Student: The target is a VOC family protein from Streptomyces: MSILKTYARLYADSVEQALPLLQQLTGSAEPDLRFTDGEVELVGIGDFLLFAGPPEERAKHMHASATVVVADLDDLTETLIAGGAVITEAATPAPTGRYLYARHVGGPEVEYVEWTPDLVQRIISQ

The starting binder is a nanobody, numbered sequentially along its chain: QVQLVESGGGLVQAGGSLKVSCAASGRTSSIEQTAWFRQAPGKEREFVSGINVAGIIKYADSVKGRFTISRDNTKNTVSLQMDSLKPEDTAVYYCAAAEAMTWDWGLPEKYDYWGQGTQVTVSS

The predicted pose of the binder on its target:
């Protein structure tokens, strides 16, 4: 099991409103990940994952404290369960690979993601 | 500021094959997802196939097994090989590109750039 990247999750009304400061803070001219889920746009820049869209729609994503990219979601699941975490949403396909949610002991919920090899190469292994 | 140009359309008999290609130019590094749509006269534009930067591919049920999408990153080209063509496949085929990946592969409003289209006509 290997953590490849951890995103801090941020929430805003729009990408246009929030992205310029993140570009300056991270020194990145362009996001390395862009993704939409309904009316919510997700933008990965540096170690931030920005969720932008109508308040009601983006609120559906606010239950998780972090998004953590891992090399192997099945190995991660074994470790989580052995450590007392509960899988709250089982591994599910996504345009980037697959994801799950788990609630850790003490209450925090985290999104865990396994990217496709192509996406790992594009974003992690340049 | 992405431009998309389709090529490869034409007239083919039922059962035949045709390959359409979409060449991208401009800020091509901003493209995260590319798709083919088609529109027959009097019908709504419909999704055919798509591919994203993660390598995930999607096909509409009506073309699954007959059409193959492929991508050449060195040429910034996405192609659609169409085999076992039917008269029902007759349509203008449009290339579309999005700056974001999406679960909503078939929603035209998720795509930011569109080509002019290329006519595919399948005679019976």
């Amino acid at each position: 099991m290997s953590i490849l990247k951890t995103y801090a999750r941020l929430y805003a009304d729009s990408v246009e409103q929030a992205l310029p400061l993140l570009q300056q803070l991270t020194g990145s001219a362009e996001p390395d990940l862009r993704f939409t889920d309904g009316e919510v746009e997700l933008v990965g820049i540096g170690d931030f994952l920005l969720f932008a869209g109508p308040p009601e729609e983006r609120a559906k994503h606010m239950h998780a404290s972090a998004t953590v990219v891992v090399a192997d979601l099945d190995d991660l699941t074994e470790t989580l369960i052995a450590g007392g975490a509960v899988i709250t949403e089982a591994a599910t396909p996504a345009p980037t690979g697959r994801y799950l949610y788990a609630r850790h002991v003490g209450g925090p919920e985290v999104e865990y993601v396994e990217w496709t090899p192509d996406l790992v190469q594009r974003i992690i292994s340049q | 500021q992405v431009q998309l140009v389709e090529s490869g359309g034409g007239l083919v008999q039922a059962g035949g094959s045709l390959k359409v290609s979409c060449a991208a130019s401009g800020r091509t590094s901003s493209i995260e997802q590319t798709a083919w749509f088609r529109q027959a006269p009097g019908k709504e534009r419909e999704f055919v196939s798509g591919i994203n930067v993660a390598g995930i591919i999607k096909y509409a049920d009506s073309v699954k097994g007959r059409f193959t999408i492929s991508r050449d990153n060195t040429k910034n080209t996405v192609s659609l090989q169409m085999d076992s063509l039917k008269p029902e496949d007759t349509a203008v085929y449009y290339c579309a590109a999005a700056e974001a990946m999406t679960w909503d592969w078939g929603l035209p409003e998720k795509y930011d750039y569109w080509g002019q289209g290329t006519q595919v006509t399948v005679s019976s």

How does it sit?

Tutor: Every structure and binding change here comes from computation, not observation. In CDR3, Met101 pairs its backbone with the target strand at Arg34 and Thr36, while Ala100, Met101 and Trp103 pack against target Phe35. CDR2 lies across the target's Pro95 loop, Thr116 and the helix bearing Leu119 and Arg122. In CDR1, Arg27 and Glu32 form salt bridges with target Glu30 and Arg122, respectively. This design is our first template.

Student: Would p.Ser29Val/p.Ile31Leu/p.Ile56Glu make a stronger or weaker binder?

Tutor: Much weaker, by prediction, so the template stays. Neither Val29 nor Leu31 engages the target. Ile56 packs on target Pro95 and Thr116, whereas Glu56 only grazes Pro95, and neighbouring CDR2 contacts disappear. A charge probably suits that proline poorly, though it isn't tested alone.

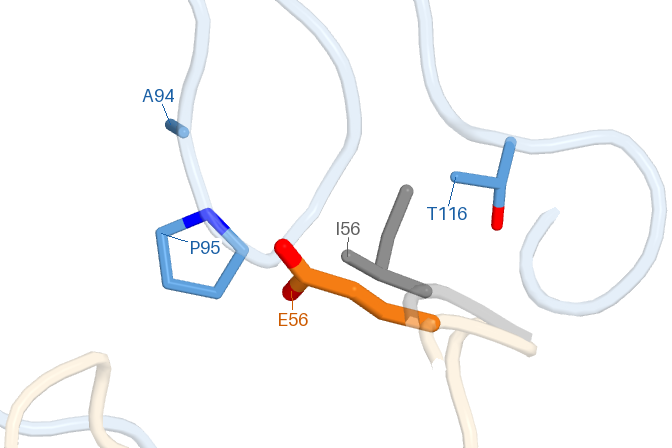
Close-up of p.Ile56Glu by target Pro95 and Thr116, with the old side chain gray, the new one orange and target residues blue. Dashes in these pictures mark polar contacts in a single prediction; a bond that most other predictions lack is treated as absent in the text.

Student: Does p.Glu32Asp weaken or strengthen binding?

Tutor: It strengthens predicted binding and becomes the template. The shorter acid keeps the salt bridge to target Arg122, giving up packing and a hydrogen bond at target Arg34. Meanwhile, Trp103 gains a backbone hydrogen bond with target Thr36, so perhaps CDR3 settles better.

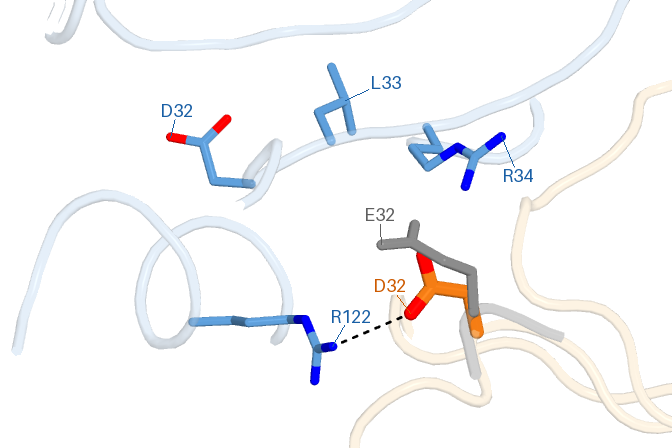
Close-up of p.Glu32Asp with target Arg34 and Arg122.

Student: How should p.Ser30Arg/p.Thr102Gly rank against the template?

Tutor: Above it in the predictions, and both substitutions carry forward. Ser30 has no steady contact, but Arg30 forms a salt bridge with target Glu30. Gly102 gives up threonine's hydrogen bond to target Thr36, while Met101 now reaches target Leu119. Either the charge pair or a more flexible CDR3 could be responsible.

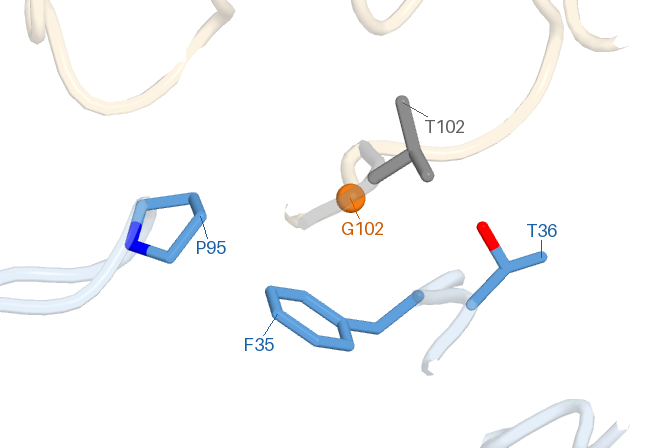
Close-up of p.Thr102Gly with target Phe35, Thr36 and Pro95.

Student: Does binding rise after p.Val53Ile/p.Asp104Glu?

Tutor: No, it is predicted to stay about flat, and the template is unchanged. Ile53 keeps valine's packing on target Arg122 and adds target Leu119. At 104, a faint touch on target Gly38 gives way to no lasting contact. The extra packing brings no evident net gain.

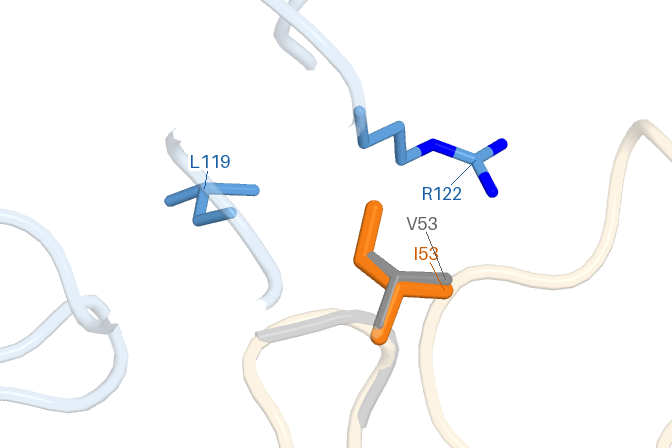
Close-up of p.Val53Ile with target Leu119 and Arg122.

Student: Suppose someone swapped in p.Ala54Met. Is that an upgrade?

Tutor: No, a large predicted downgrade, and it is dropped. Ala54 nestles against target Thr96, Thr116 and Leu119, its backbone hydrogen-bonding to Thr116. With methionine, no reliable binding arrangement emerges. I infer that the space is too tight for a long side chain.

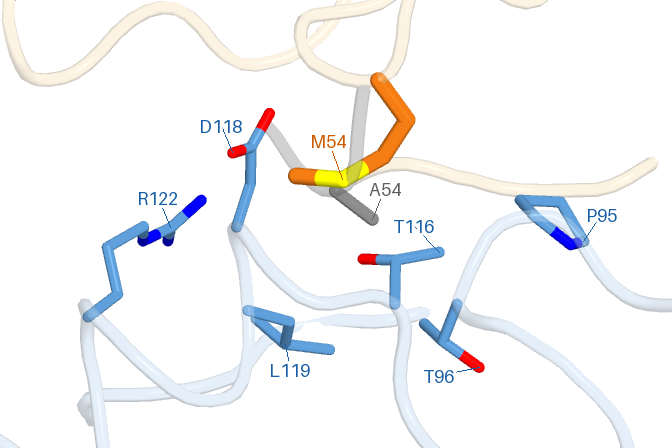
Close-up of p.Ala54Met among target Thr96, Thr116 and Leu119.

Student: How would you describe the impact of p.Gly55Thr/p.Ile56Val/p.Asp104Glu?

Tutor: Positive in the model, and this becomes the template. Gly55 only brushes target Asp118, whereas Thr55 packs against it and forms a hydrogen bond, as suits a hydroxyl beside a carboxylate. Val56 keeps target Pro95 but loses Thr116. Glu104 hydrogen-bonds to the backbone of target Gly38, although it nears the like charge of target Asp37. Thr55 is a plausible contributor, but the credit can't be divided.

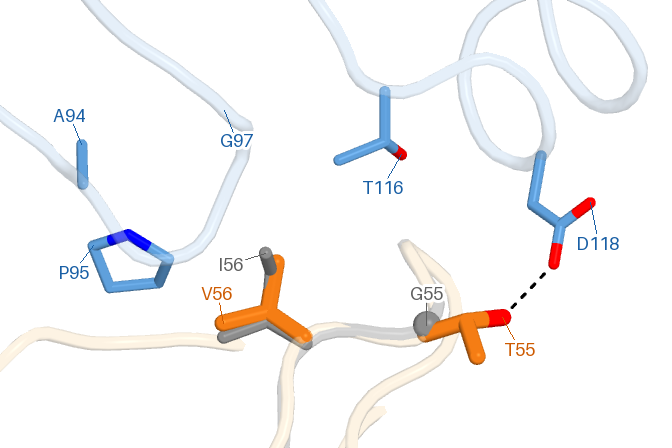
Close-up of p.Gly55Thr/p.Ile56Val with target Pro95, Thr116 and Asp118.

Student: Would you call p.Asn52Arg/p.Val53Leu stronger or weaker?

Tutor: Far weaker in the predictions, so we keep the template. Asn52 hydrogen-bonds to the backbone of target Pro95, and Val53 rests on target Arg122. The variant has no dependable pose to inspect. Arginine may be too long for asparagine's place, though leucine's different branching could also matter.

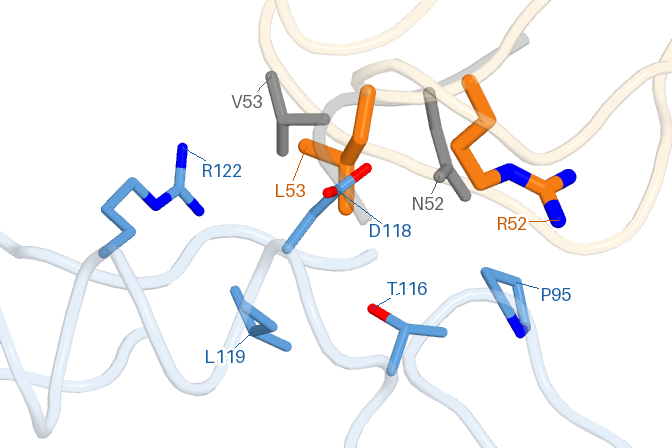
Close-up of p.Asn52Arg/p.Val53Leu with target Pro95, Leu119 and Arg122.

Student: Does p.Asp32Arg/p.Ala54Ser/p.Ala100Leu weaken or strengthen binding?

Tutor: It sharply weakens predicted binding and is set aside. In the current template, Asp32 bridges target Arg34 and Arg122, so an arginine there would probably be repelled. Ser54 adds polarity beside target Leu119, and Leu100 adds bulk where alanine meets target Arg34 and Phe35. With no credible complex, these remain suspicions.

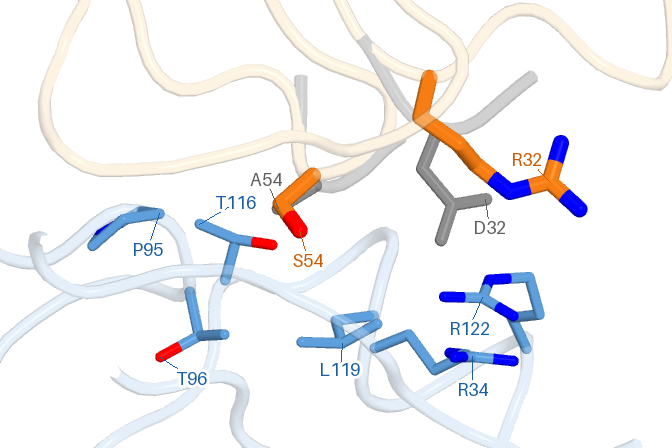
Close-up of p.Asp32Arg/p.Ala54Ser with target Arg34, Thr116, Leu119 and Arg122.

Student: Where does p.Arg30Gln/p.Met101Val rank?

Tutor: Far below the template in computed binding, so neither is kept. Neutral Gln30 loses the salt bridge to target Glu30. Val101 preserves the backbone pairing and the contact with target Phe35, but falls short of target Thr96 and Leu119. Strand pairing apparently can't make up for the lost charge and reach together.

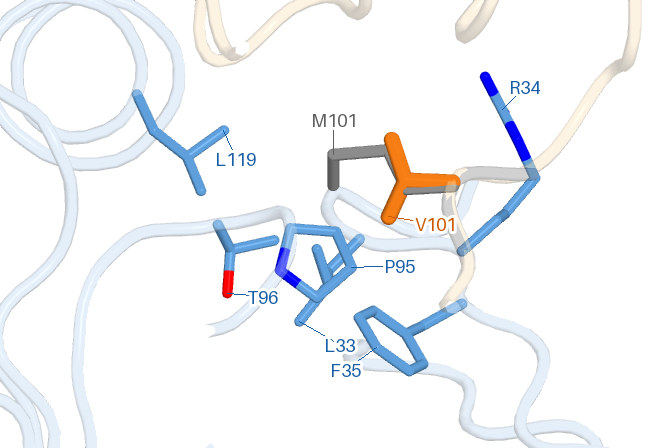
Close-up of p.Met101Val with target Phe35, Thr96 and Leu119.

Student: Does binding rise with p.Ala54Gly/p.Val56Ala/p.Ala100Leu?

Tutor: No, the prediction falls steeply, and the template stands. Gly54 removes the methyl that meets target Thr116 and Leu119, Ala56 offers target Pro95 less surface, and Leu100 may again crowd target Phe35. The variant's placement is too uncertain to tell which matters.

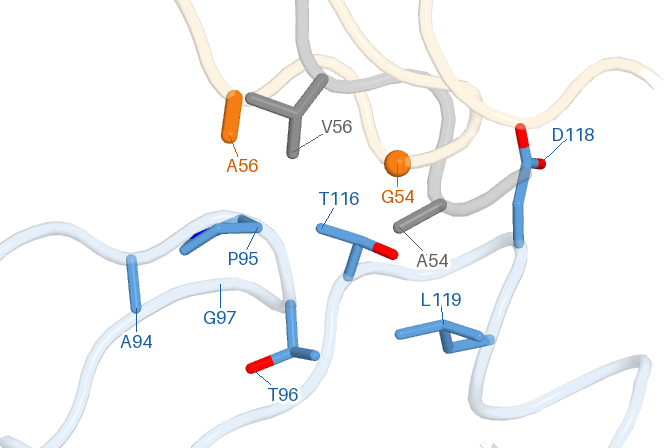
Close-up of p.Ala54Gly/p.Val56Ala with target Pro95, Thr116 and Leu119.

Student: Would swapping in p.Ser29Thr/p.Val53Gln/p.Thr55Asn be an upgrade?

Tutor: No, it is modelled as a large downgrade and discarded. Position 29 loses only glancing contacts, and Asn55 retains threonine's interactions with target Asp118. Gln53, however, hardly reaches target Arg122, where valine packs. Ala54 also loses its packing on target Thr116, and Met101 on target Leu119. Position 53 may need a hydrophobic group against the arginine's carbon chain.

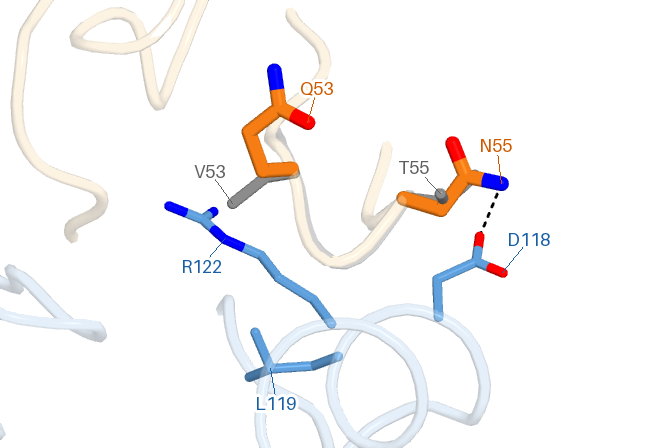
Close-up of p.Val53Gln/p.Thr55Asn with target Asp118, Leu119 and Arg122.

Student: What is the impact of p.Arg30Phe/p.Asn52Phe?

Tutor: Strongly negative, by prediction, leaving the template in place. Phenylalanine can supply neither Arg30's salt bridge to target Glu30 nor Asn52's side-chain hydrogen bond to the backbone of target Pro95. No trustworthy pose results, and either loss might explain that.

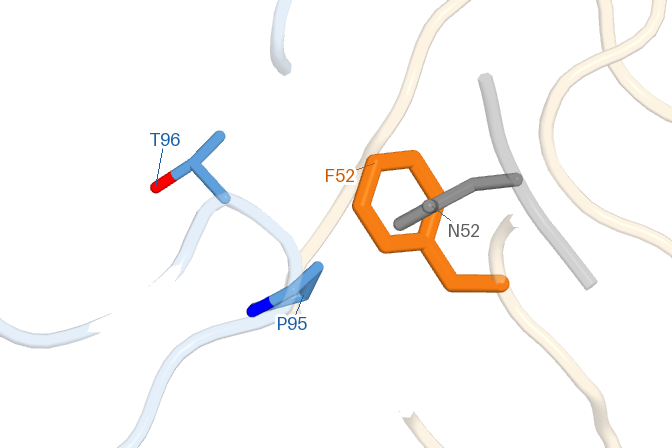
Close-up of p.Asn52Phe with target Pro95 and Thr96.

Student: Is p.Arg30Ser/p.Met101Phe/p.Gly102Ser a stronger or weaker binder?

Tutor: A much weaker one computationally, and it isn't adopted. Ser30 removes the charge facing target Glu30. Phe101 puts a rigid ring where flexible methionine fits among target Phe35, Thr96 and Leu119, and Ser102 may restrict the loop. The model can't place this variant with confidence, so the cause stays open.

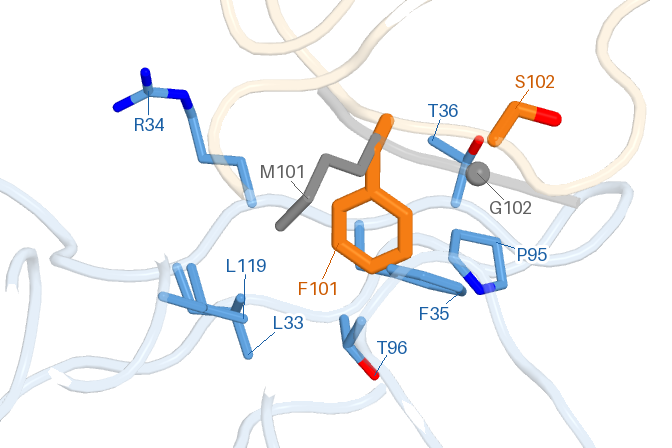
Close-up of p.Met101Phe/p.Gly102Ser laid onto the template's pose, with target Phe35, Thr36, Thr96 and Leu119.

Student: Does p.Val53Asn/p.Gly102Phe strengthen binding or weaken it?

Tutor: It greatly weakens modelled binding, so the template holds. Asn53 only skims target Arg122, Asp32 loses its salt bridge to that arginine, and Met101 slips off target Leu119. Despite its size, Phe102 touches target Phe35, Thr36 and Pro95 as lightly as glycine does. As with glutamine, a polar residue at 53 accompanies a looser hold on the helix, though again it doesn't come alone.

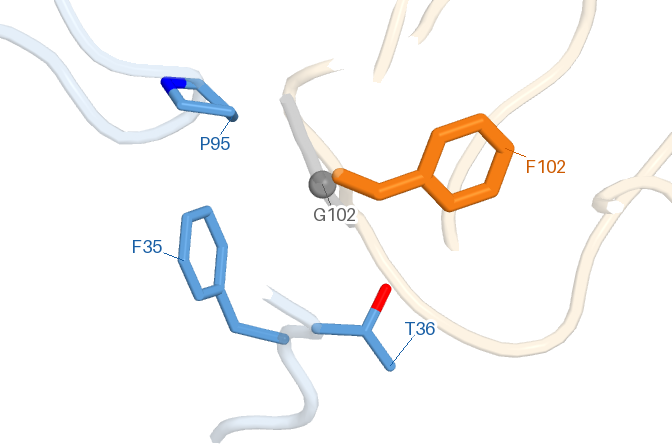
Close-up of p.Gly102Phe with target Phe35, Thr36 and Pro95.

Student: How should p.Asn52Tyr/p.Glu99Gln be ranked?

Tutor: Far below the template in predicted binding, with no convincing pose, and it is not kept. Glu99 hydrogen-bonds to target Arg34 through its backbone, which glutamine could also do, though without the complementary charge. Tyr52 puts a large ring where asparagine meets target Pro95. Every bulky replacement at 52 fares poorly, which suggests limited room, but each comes with another substitution.

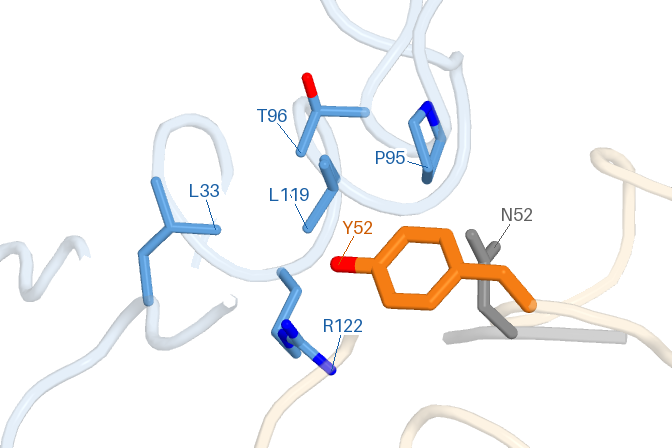
Close-up of p.Asn52Tyr with target Pro95 and Thr96.

Student: Which design is best overall?

Tutor: The one carrying p.Ser30Arg/p.Glu32Asp/p.Gly55Thr/p.Ile56Val/p.Thr102Gly/p.Asp104Glu. It has a confidently modelled interface and is predicted to bind far better than the start.

Its sequence is: QVQLVESGGGLVQAGGSLKVSCAASGRTSRIDQTAWFRQAPGKEREFVSGINVATVIKYADSVKGRFTISRDNTKNTVSLQMDSLKPEDTAVYYCAAAEAMGWEWGLPEKYDYWGQGTQVTVSS

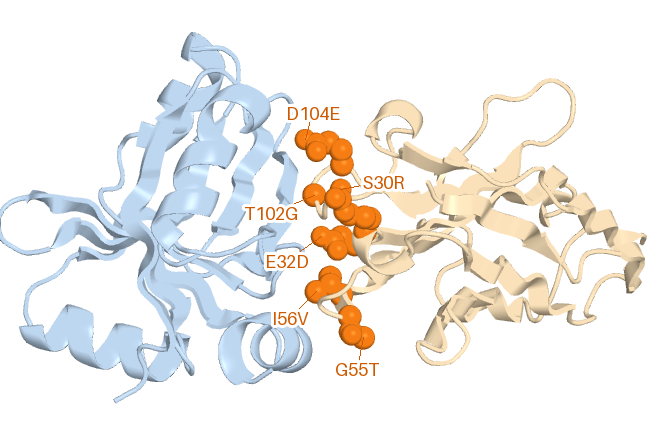
The whole final complex, with the target pale blue, the binder pale orange and side chains that differ from the start as orange spheres.

Student: So what does this target want from a binder?

Tutor: The predictions favor a CDR3 that pairs with the target strand at Arg34 and Thr36 and covers target Phe35 with small Ala100, long, flexible Met101 and aromatic Trp103, with glycine sufficing at 102. In CDR1, they favor complementary charges: Arg30 facing target Glu30, and the short acid Asp32 between target Arg34 and Arg122. CDR2 does best with compact residues: Asn52 and hydrophobic Val56 at target Pro95, valine or perhaps isoleucine at 53 against target Arg122, Ala54 by target Thr116 and Leu119, and a hydrogen-bonding Thr55 at target Asp118.

The clearest thing to avoid is a long side chain at 54. Less certainly, since these changes come in combinations, the predictions disfavor bulk at 52 or 100, polar residues at 53, an acid at 56, replacing Met101, and removing or reversing the charges at 30 and 32.